How does a small helical protein hold on to a surface that is both oily and charged? This site, on an acyl carrier protein from Sphingomonas, mixes isoleucines and a tryptophan with acidic and basic side chains and exposed backbone. A binder has to cover the hydrophobic parts without stranding polar groups away from water.

Target sequence: MLDRLGLGGDGDEIEAIEDVERDFHVKIETTTAIEWRTVGDVYNALLLVLPDYVKAQPTTWRRFCRALCQVTGDDPEAVGRDTILIGRPWGVIAGIRRLFGR

Starting design, an 88-residue minibinder: NEELLELIALYFELSKKDPEKYKDKMDDIAEKIIDIVEEEELDAEENEDLATVFFAILLHISRYSDGKDNKKLYDRLKKLYKRIRKKA

Predicted complex (target, then binder):
């Protein structure tokens, strides 16, 4: 399994997300994007907006990986749910809670 | 930096409430976040936490912009994002 998506000078995570949205004809909710770390995190967010019949298809995971990897150039067959997309801002979340809670 | 954390928290609070309604205020907050990052040189080293914040902001701007509004803000933020990722 690929450890982390390769992000060359031309590819980025934003364009990859947009390609997924175009392929599936949905808008993925971005309110939780600050918590995303892995490809699996994005996939779970995609599942929240997909119709049930699309979610049930055995090919949906591979379709998602192909769309996601189009701009990064990675092999979609090498992508797993634990493949790193971006770091998780645990410190930011804790800081936000301190502002409201003390 | 408490001001930076407060701005980030407010940005994503508004995003949860109504990202279309608060688009202009969120863009203004994003500019303030960028100003602090540049002024304090927080982009001098890679920072996965800050990168995730900038990624989420970039995704929001991409969604609620027609691709030409806030071009300066988007490009400025993306430059910093690439520097604070593990690749300069």

Every structure and binding effect here comes from computation, not measurement. Each mutant changes the binder and is compared with the parent sequence, meaning the best design so far.

## Mutant 1: Arg63Lys

Q: Would the binder bind better or worse after Arg63Lys?

A: Neither; binding is predicted to be similar. Arg63, on binder helix 3, forms a salt bridge with target Glu21, rests against Lys27 and hydrogen-bonds to the Ile28 backbone. Lysine keeps only the backbone bond, so the other contacts seem dispensable.

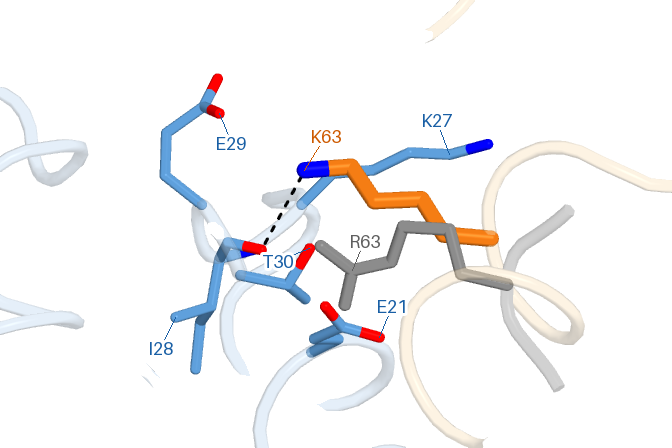
Arg63Lys near target Glu21, Lys27 and Ile28, with the old side chain gray, the new one orange and target residues blue. These views use one predicted model apiece and draw its polar contacts as dashes; a bond that most other predictions lack is treated as absent in the text.

## Mutant 2: Arg63Gln

Q: Is Arg63Gln affinity-enhancing, affinity-reducing or neutral?

A: Neutral, by prediction. Glutamine gives up the bridge to target Glu21, but still reaches Lys27 and the Ile28 backbone and adds hydrogen bonds to Thr30. An uncharged hydrogen-bond donor apparently serves as well as a cation.

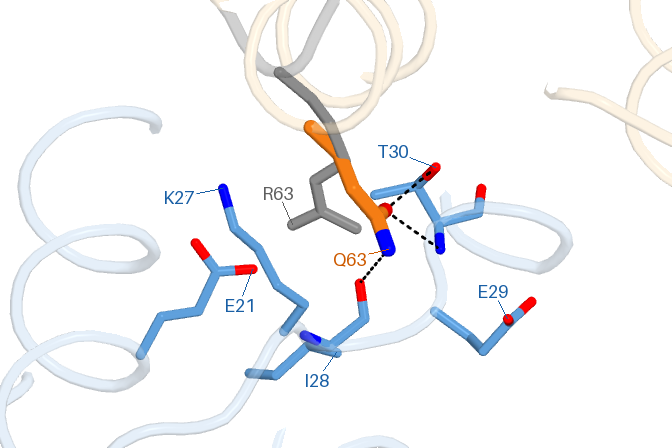
Arg63Gln beside target Glu21 and the stretch from Lys27 to Thr30.

## Mutant 3: Glu6Met

Q: Frankly, is Glu6Met bad news for binding?

A: No, the predicted news is neutral. Glu6, on helix 1, leans on target Leu99. Methionine is oilier but only grazes that leucine, while binder Glu2 takes up contact with it.

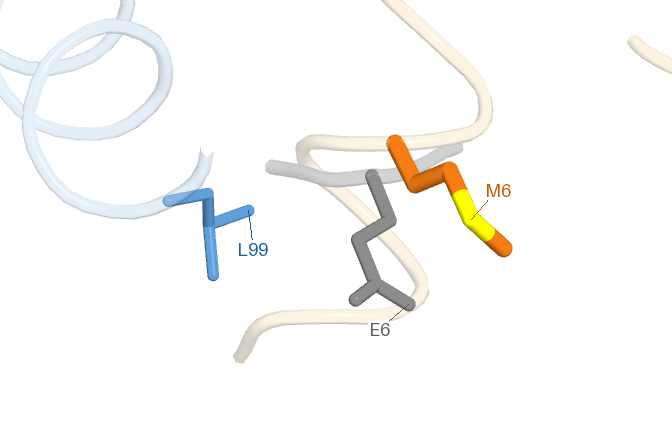
Glu6Met with target Leu99.

## Mutant 4: Glu48Asp

Q: Should I worry that Glu48Asp might wreck binding?

A: No, it seems to leave predicted binding alone. On helix 3, Glu48 pairs with target Arg4 and touches Gly87. The shorter aspartate loses both and settles against target Arg88, suggesting that the original ion pair contributes little.

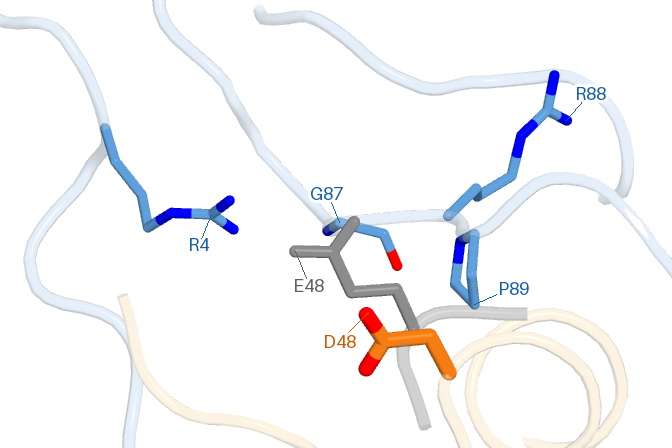
Glu48Asp among target Arg4, Gly87, Arg88 and Pro89.

## Mutant 5: Leu59Thr

Q: Does the Leu59Thr mutant gain or lose affinity?

A: Neither; computed affinity is about the same. Leu59, on helix 3, nestles against target Ile17, Thr30 and Trp36, whereas the smaller threonine reaches only Thr30. Filling this hydrophobic space completely appears optional.

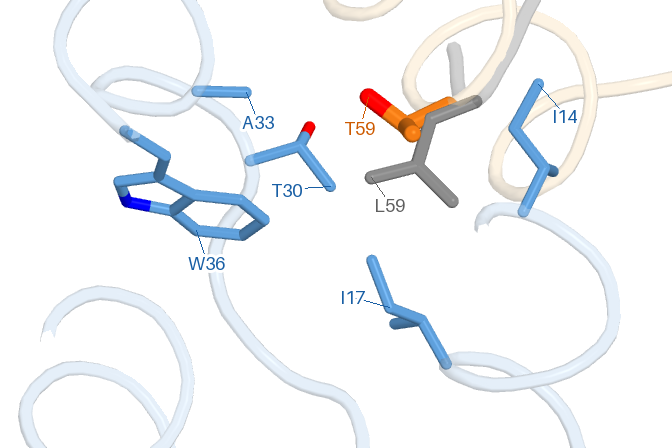
Leu59Thr facing target Ile17, Thr30 and Trp36.

## Mutant 6: Thr52His

Q: If the parent sequence acquires Thr52His, which way does binding move?

A: Upward, the prediction says. Thr52, on helix 3, touches target Ile34, Gly87 and Pro89 and hydrogen-bonds to the Gly87 backbone. Histidine instead bonds to the backbone of target Ile34 and Trp36 while lying against Ile34, Ile86 and Ile96. Its ring can both donate and accept hydrogen bonds, which plausibly suits polar backbone in oily surroundings. Binder Asp49 also gains contacts with target Arg98 and Leu99. His52 joins the parent sequence.

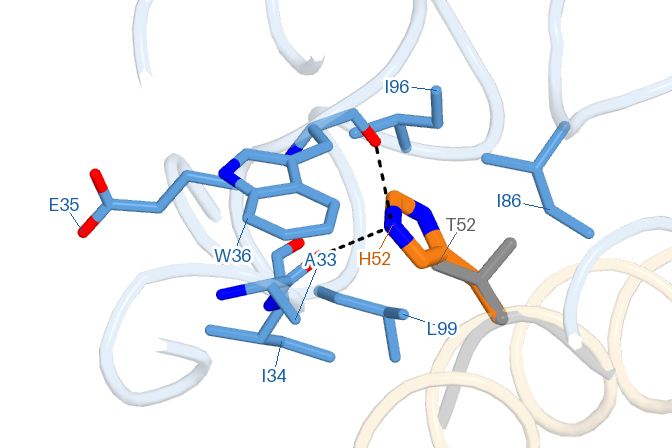
Thr52His near target Ile34, Trp36, Ile86 and Ile96, with the old binder laid onto the new pose.

## Mutant 7: Asp43Ser

Q: Would binding be better or worse after Asp43Ser?

A: Worse, according to the model. Neither residue at this loop position holds a steady contact with the target. Binder Asp49 loses target Arg98 and Leu99, so the effect may be indirect.

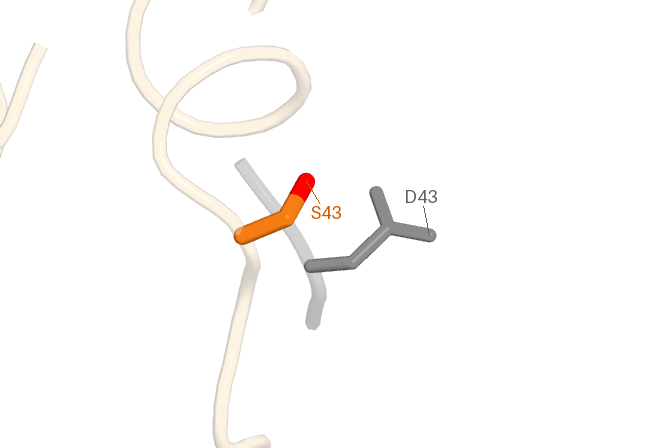
Asp43Ser, with no target residue close enough to draw.

## Mutant 8: Leu5Pro, Glu48Tyr, Ala51Leu, Leu59Met

Q: Together, are Leu5Pro, Glu48Tyr, Ala51Leu and Leu59Met enhancing, reducing or neutral?

A: Neutral for predicted affinity. Pro5, on helix 1, loses a faint touch on target Arg102, and Tyr48 abandons glutamate's salt bridge with target Arg88. Leu51, on helix 3, meets target Ile86 more fully than alanine does, while Met59 trades target Trp36 for Ala33. Gains and losses may cancel, but they cannot be separated.

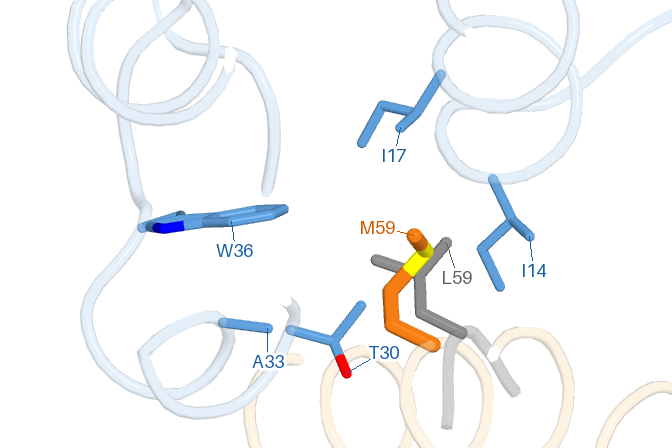
Leu59Met amid target Ile14, Ile17, Thr30, Ala33 and Trp36.

## Mutant 9: Glu46Gln, Phe55Lys, Tyr81Phe, Arg85Ser

Q: Is combining Glu46Gln, Phe55Lys, Tyr81Phe and Arg85Ser bad news?

A: Yes, predicted binding suffers badly. Phe55, on helix 3, sits among target Glu13, Ile14, Ile17, Trp36 and Ile86. Lysine gains a salt bridge with Glu13 but loses Ile17 and Trp36. On helix 4, Phe81 and Ser85 forfeit a hydrogen bond and a salt bridge, respectively, to the same target glutamate. Position 46 has no steady contact either way. Placing charge in an oily patch and removing Glu13's partners are both plausible causes, though neither is isolated.

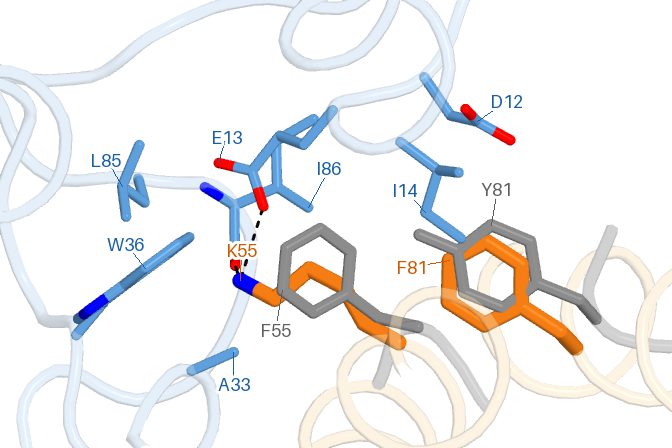
Phe55Lys and Tyr81Phe near target Asp12, Glu13, Ile14, Trp36 and Ile86.

## Mutant 10: Arg63Lys

Q: Should I worry about Arg63Lys now that the parent sequence carries His52?

A: No, modelled binding hardly moves. Lysine drops arginine's contacts with target Glu21, Lys27 and Ile28 and pairs with Glu29 instead. This polar edge seems to offer interchangeable partners.

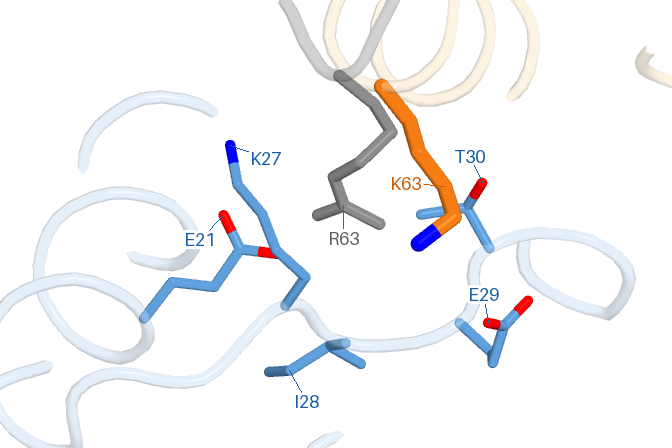
Arg63Lys beside target Glu21, Lys27, Ile28 and Glu29.

## Mutant 11: Asn1His

Q: Does Asn1His gain or lose affinity for the target?

A: It loses predicted affinity. The binder's first residue has no steady target contact in either form. Binder Asp49 slips off target Leu99, but the contacts offer no real explanation.

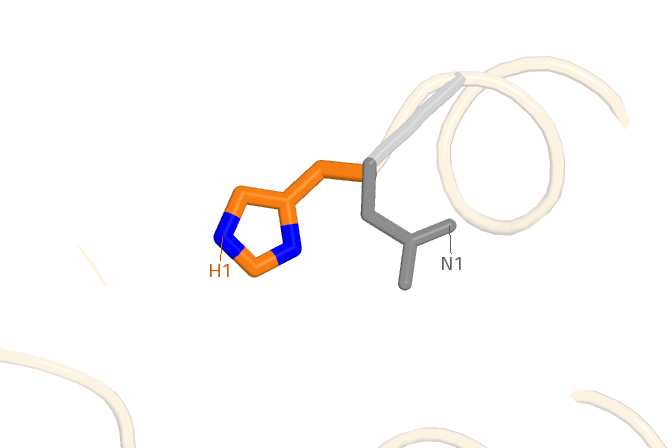
Asn1His, with the old binder laid onto the new pose and no target residue near enough to show.

## Mutant 12: Glu45Ile, Glu48Trp, His52Trp, Ala56Val

Q: If helix 3 acquires Glu45Ile, Glu48Trp, His52Trp and Ala56Val, where does binding go?

A: Steeply downward in the prediction. Ile45 loses salt bridges with target Arg88 and Arg98, and Trp48 also loses its bridge to Arg88, lying on Ile86 and Gly87 instead. Trp52 keeps the backbone bond to target Ile34 but not the one to Trp36. Val56 retains target Ala33 and loses Ile34. Added bulk and lost polar pairing may both matter; no single change can be blamed.

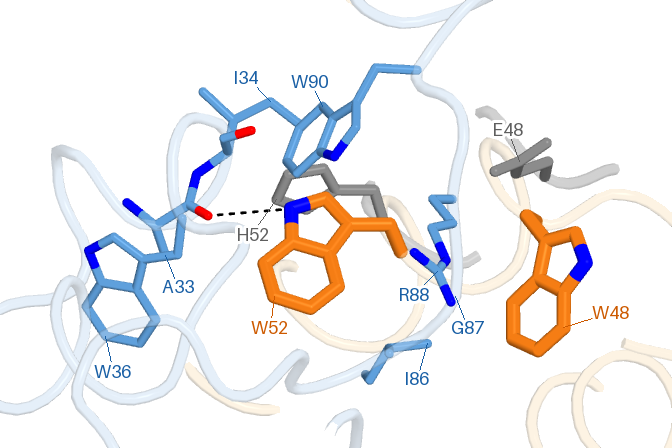
His52Trp and Glu48Trp against target Ile34, Trp36, Ile86, Gly87 and Arg88.

## Mutant 13: Leu5Glu, Glu48Ala, His60Gln, Ser62Arg

Q: Would binding be better or worse after Leu5Glu, Glu48Ala, His60Gln and Ser62Arg?

A: Better, as modelled. On helix 3, His60 only brushes target Thr30, whereas glutamine hydrogen-bonds to it and to the Thr31 backbone. Ser62 scarcely reaches target Glu18, whereas the long, positive arginine bridges both Glu18 and Glu21. Glu5 and Ala48 make no steady contact here, so the position 48 bridge to target Arg88 is gone. The new polar links are a likely source of the gain, but credit belongs to the set. All four changes enter the parent sequence.

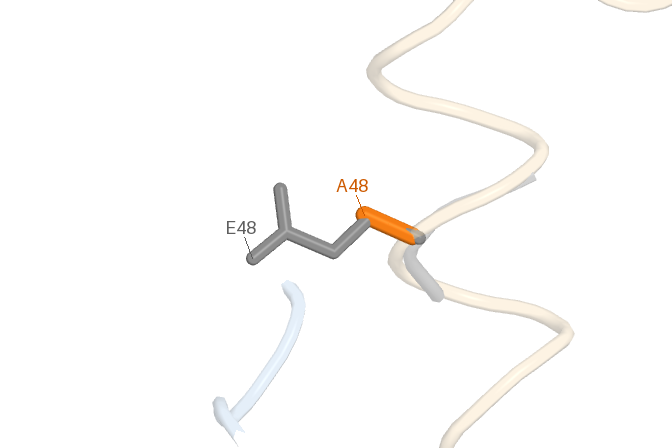
Glu48Ala, with the old binder laid onto the new pose and no target residue within drawing range.

## Mutant 14: Gln60Glu

Q: Does Gln60Glu count as enhancing, reducing or neutral?

A: Affinity-reducing, by prediction. Glutamate keeps a hydrogen bond to target Thr30 but loses the one to the Thr31 backbone, and binder Arg63 lets go of target Glu21, Lys27 and Ile28. The shape is nearly unchanged, so the missing amide donor or the added negative charge is probably responsible.

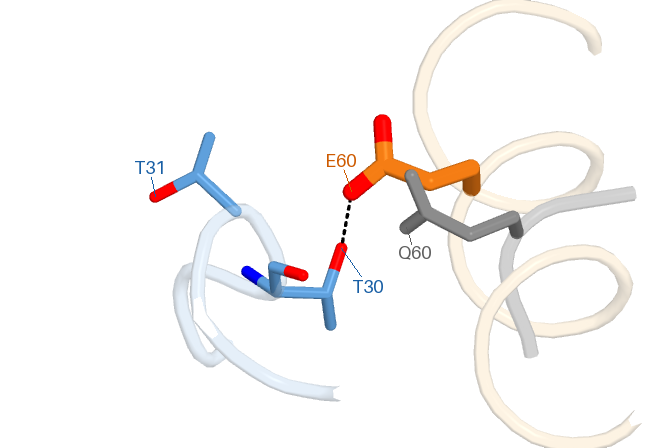
Gln60Glu next to target Thr30 and Thr31.

## Mutant 15: Lys82Gln

Q: Honestly, is Lys82Gln bad news for binding?

A: Yes, binding is expected to suffer. Neither side chain at this helix 4 position steadily touches the target, although binder Arg62 loses its bridge to target Glu21. Positive charge might help at a distance from the nearby acidic loop, but the contacts do not establish that.

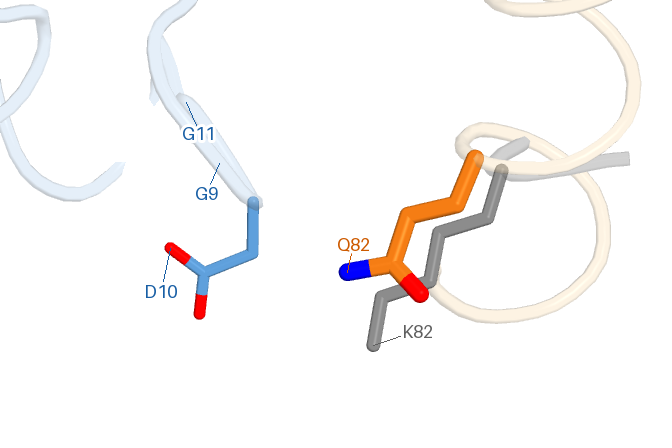
Lys82Gln near target Gly9, Asp10 and Gly11.

## Mutant 16: Lys78Tyr

Q: Might Lys78Tyr wreck binding?

A: No, it is predicted to enhance it. Lys78, on helix 4, makes only glancing contact with target Glu15. Tyrosine hydrogen-bonds to target Asp12 and lies against Asp12 and Ile14, while binder Tyr81 also gains Ile14. A ring tipped with a hydroxyl seems well matched to an isoleucine beside an acid. Tyr78 is carried into the parent sequence.

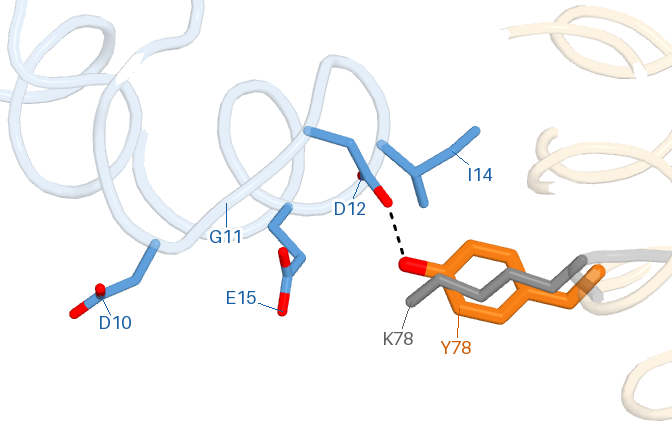
Lys78Tyr with target Asp12, Ile14 and Glu15.

## Mutant 17: Asp49Tyr

Q: Does the Asp49Tyr mutant gain or lose affinity?

A: It loses affinity in the model. Asp49, on helix 3, now pairs with target Arg88 and touches Ile93. Tyrosine lies on target Gly95 and Leu99 instead. Binder Glu45 also loses Arg88, and Ala9 and Phe12 lose target Leu99 and Phe100. The new packing apparently cannot repay the lost ion pairs and helix 1 contacts.

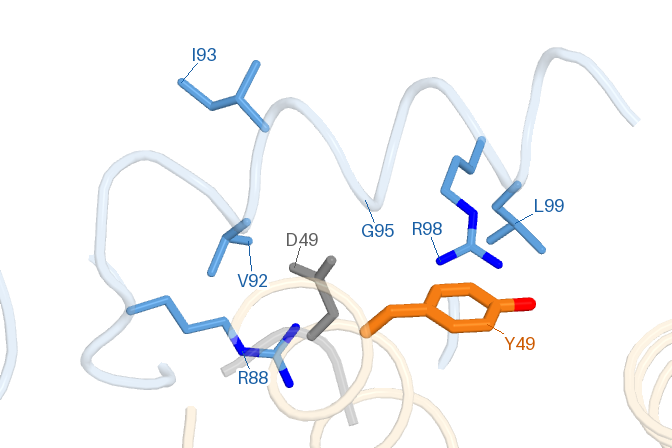
Asp49Tyr among target Arg88, Ile93, Gly95 and Leu99.

## Mutant 18: Leu59Phe

Q: Supposing the parent sequence acquires Leu59Phe, which way does binding move?

A: Far downward, the model predicts. Leucine here touches target Ile14 and Thr30; phenylalanine touches Ile17, Thr30 and Trp36. Elsewhere, binder Glu45 and Asp49 both lose their bridges to target Arg88. Since threonine, and methionine within a combination, are tolerated in earlier parent sequences, the rigid ring may be too bulky for the helix to seat properly.

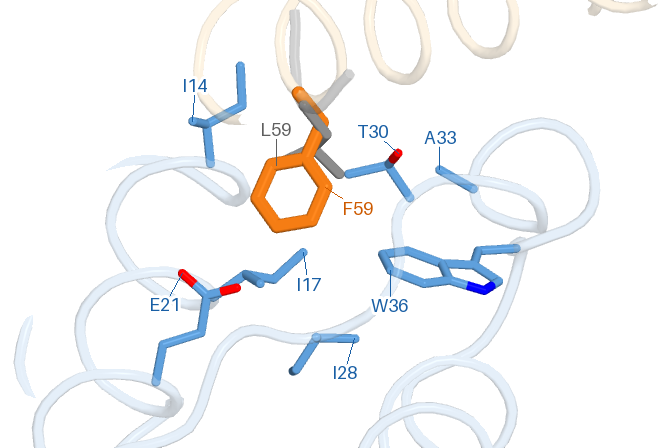
Leu59Phe surrounded by target Ile14, Ile17, Thr30 and Trp36.

## Mutant 19: Glu2Arg

Q: Would the binder bind better or worse after Glu2Arg?

A: Neither; predicted binding stays similar. Position 2, at the start of helix 1, has no steady target contact with either charge, which probably explains its indifference.

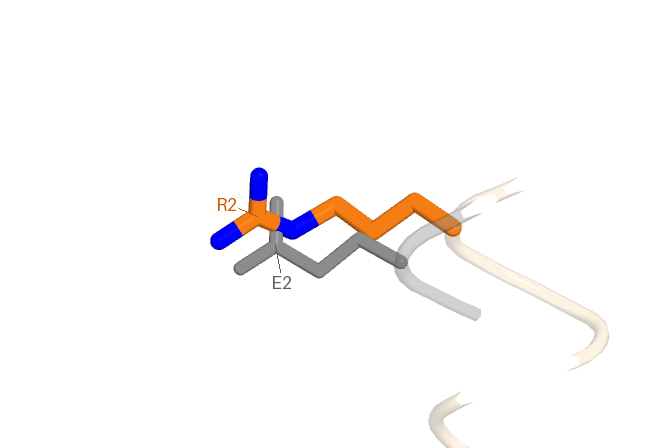
Glu2Arg, with no target residue close enough to appear.

## What this target asks of a binder

The best design is mutant 16, carrying Leu5Glu, Glu48Ala, Thr52His, His60Gln, Ser62Arg and Lys78Tyr. It is predicted to bind far better than the starting design, with a confidently modelled interface.

Final sequence: NEELEELIALYFELSKKDPEKYKDKMDDIAEKIIDIVEEEELDAEENADLAHVFFAILLQIRRYSDGKDNKKLYDRLYKLYKRIRKKA

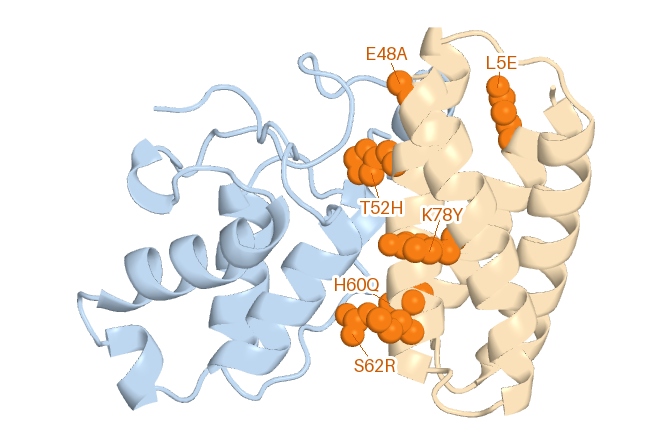
The whole final complex, with the target pale blue, the binder pale orange and side chains that differ from the start as orange spheres.

The predictions favor a hydrophobic center on binder helix 3, with Phe55, Ala56, Leu58 and Leu59 covering the target patch around Ile14, Ile17, Ala33, Ile34 and Trp36. Position 59 does best with a modest side chain, and position 52 with a histidine that satisfies the target backbone at Ile34 and Trp36. Ala9 and Phe12 on helix 1 add cover over target Leu99 and Phe100.

Around that center, they favor matched polar groups: acids at binder 45 and 49 for target Arg88, a neutral amide at 60 for Thr30 and Thr31, and arginine at 62 for Glu18 and Glu21. On helix 4, Tyr78 and Lys82 meet target Asp12 in the final model, while Tyr81 and Arg85 meet Glu13. Binder positions 2, 6, 48 and 63 appear more forgiving.

The predictions argue against aromatic rings at 49 or 59, an acid at 60 and loss of the charge at 82, and against replacing Asn1 with histidine or Asp43 with serine, for reasons that remain unclear. On the weaker evidence of combined changes, they also discourage putting charge at 55, stripping target Glu13 of its helix 4 partners, and loading positions 45, 48, 52 and 56 with bulky hydrophobic side chains.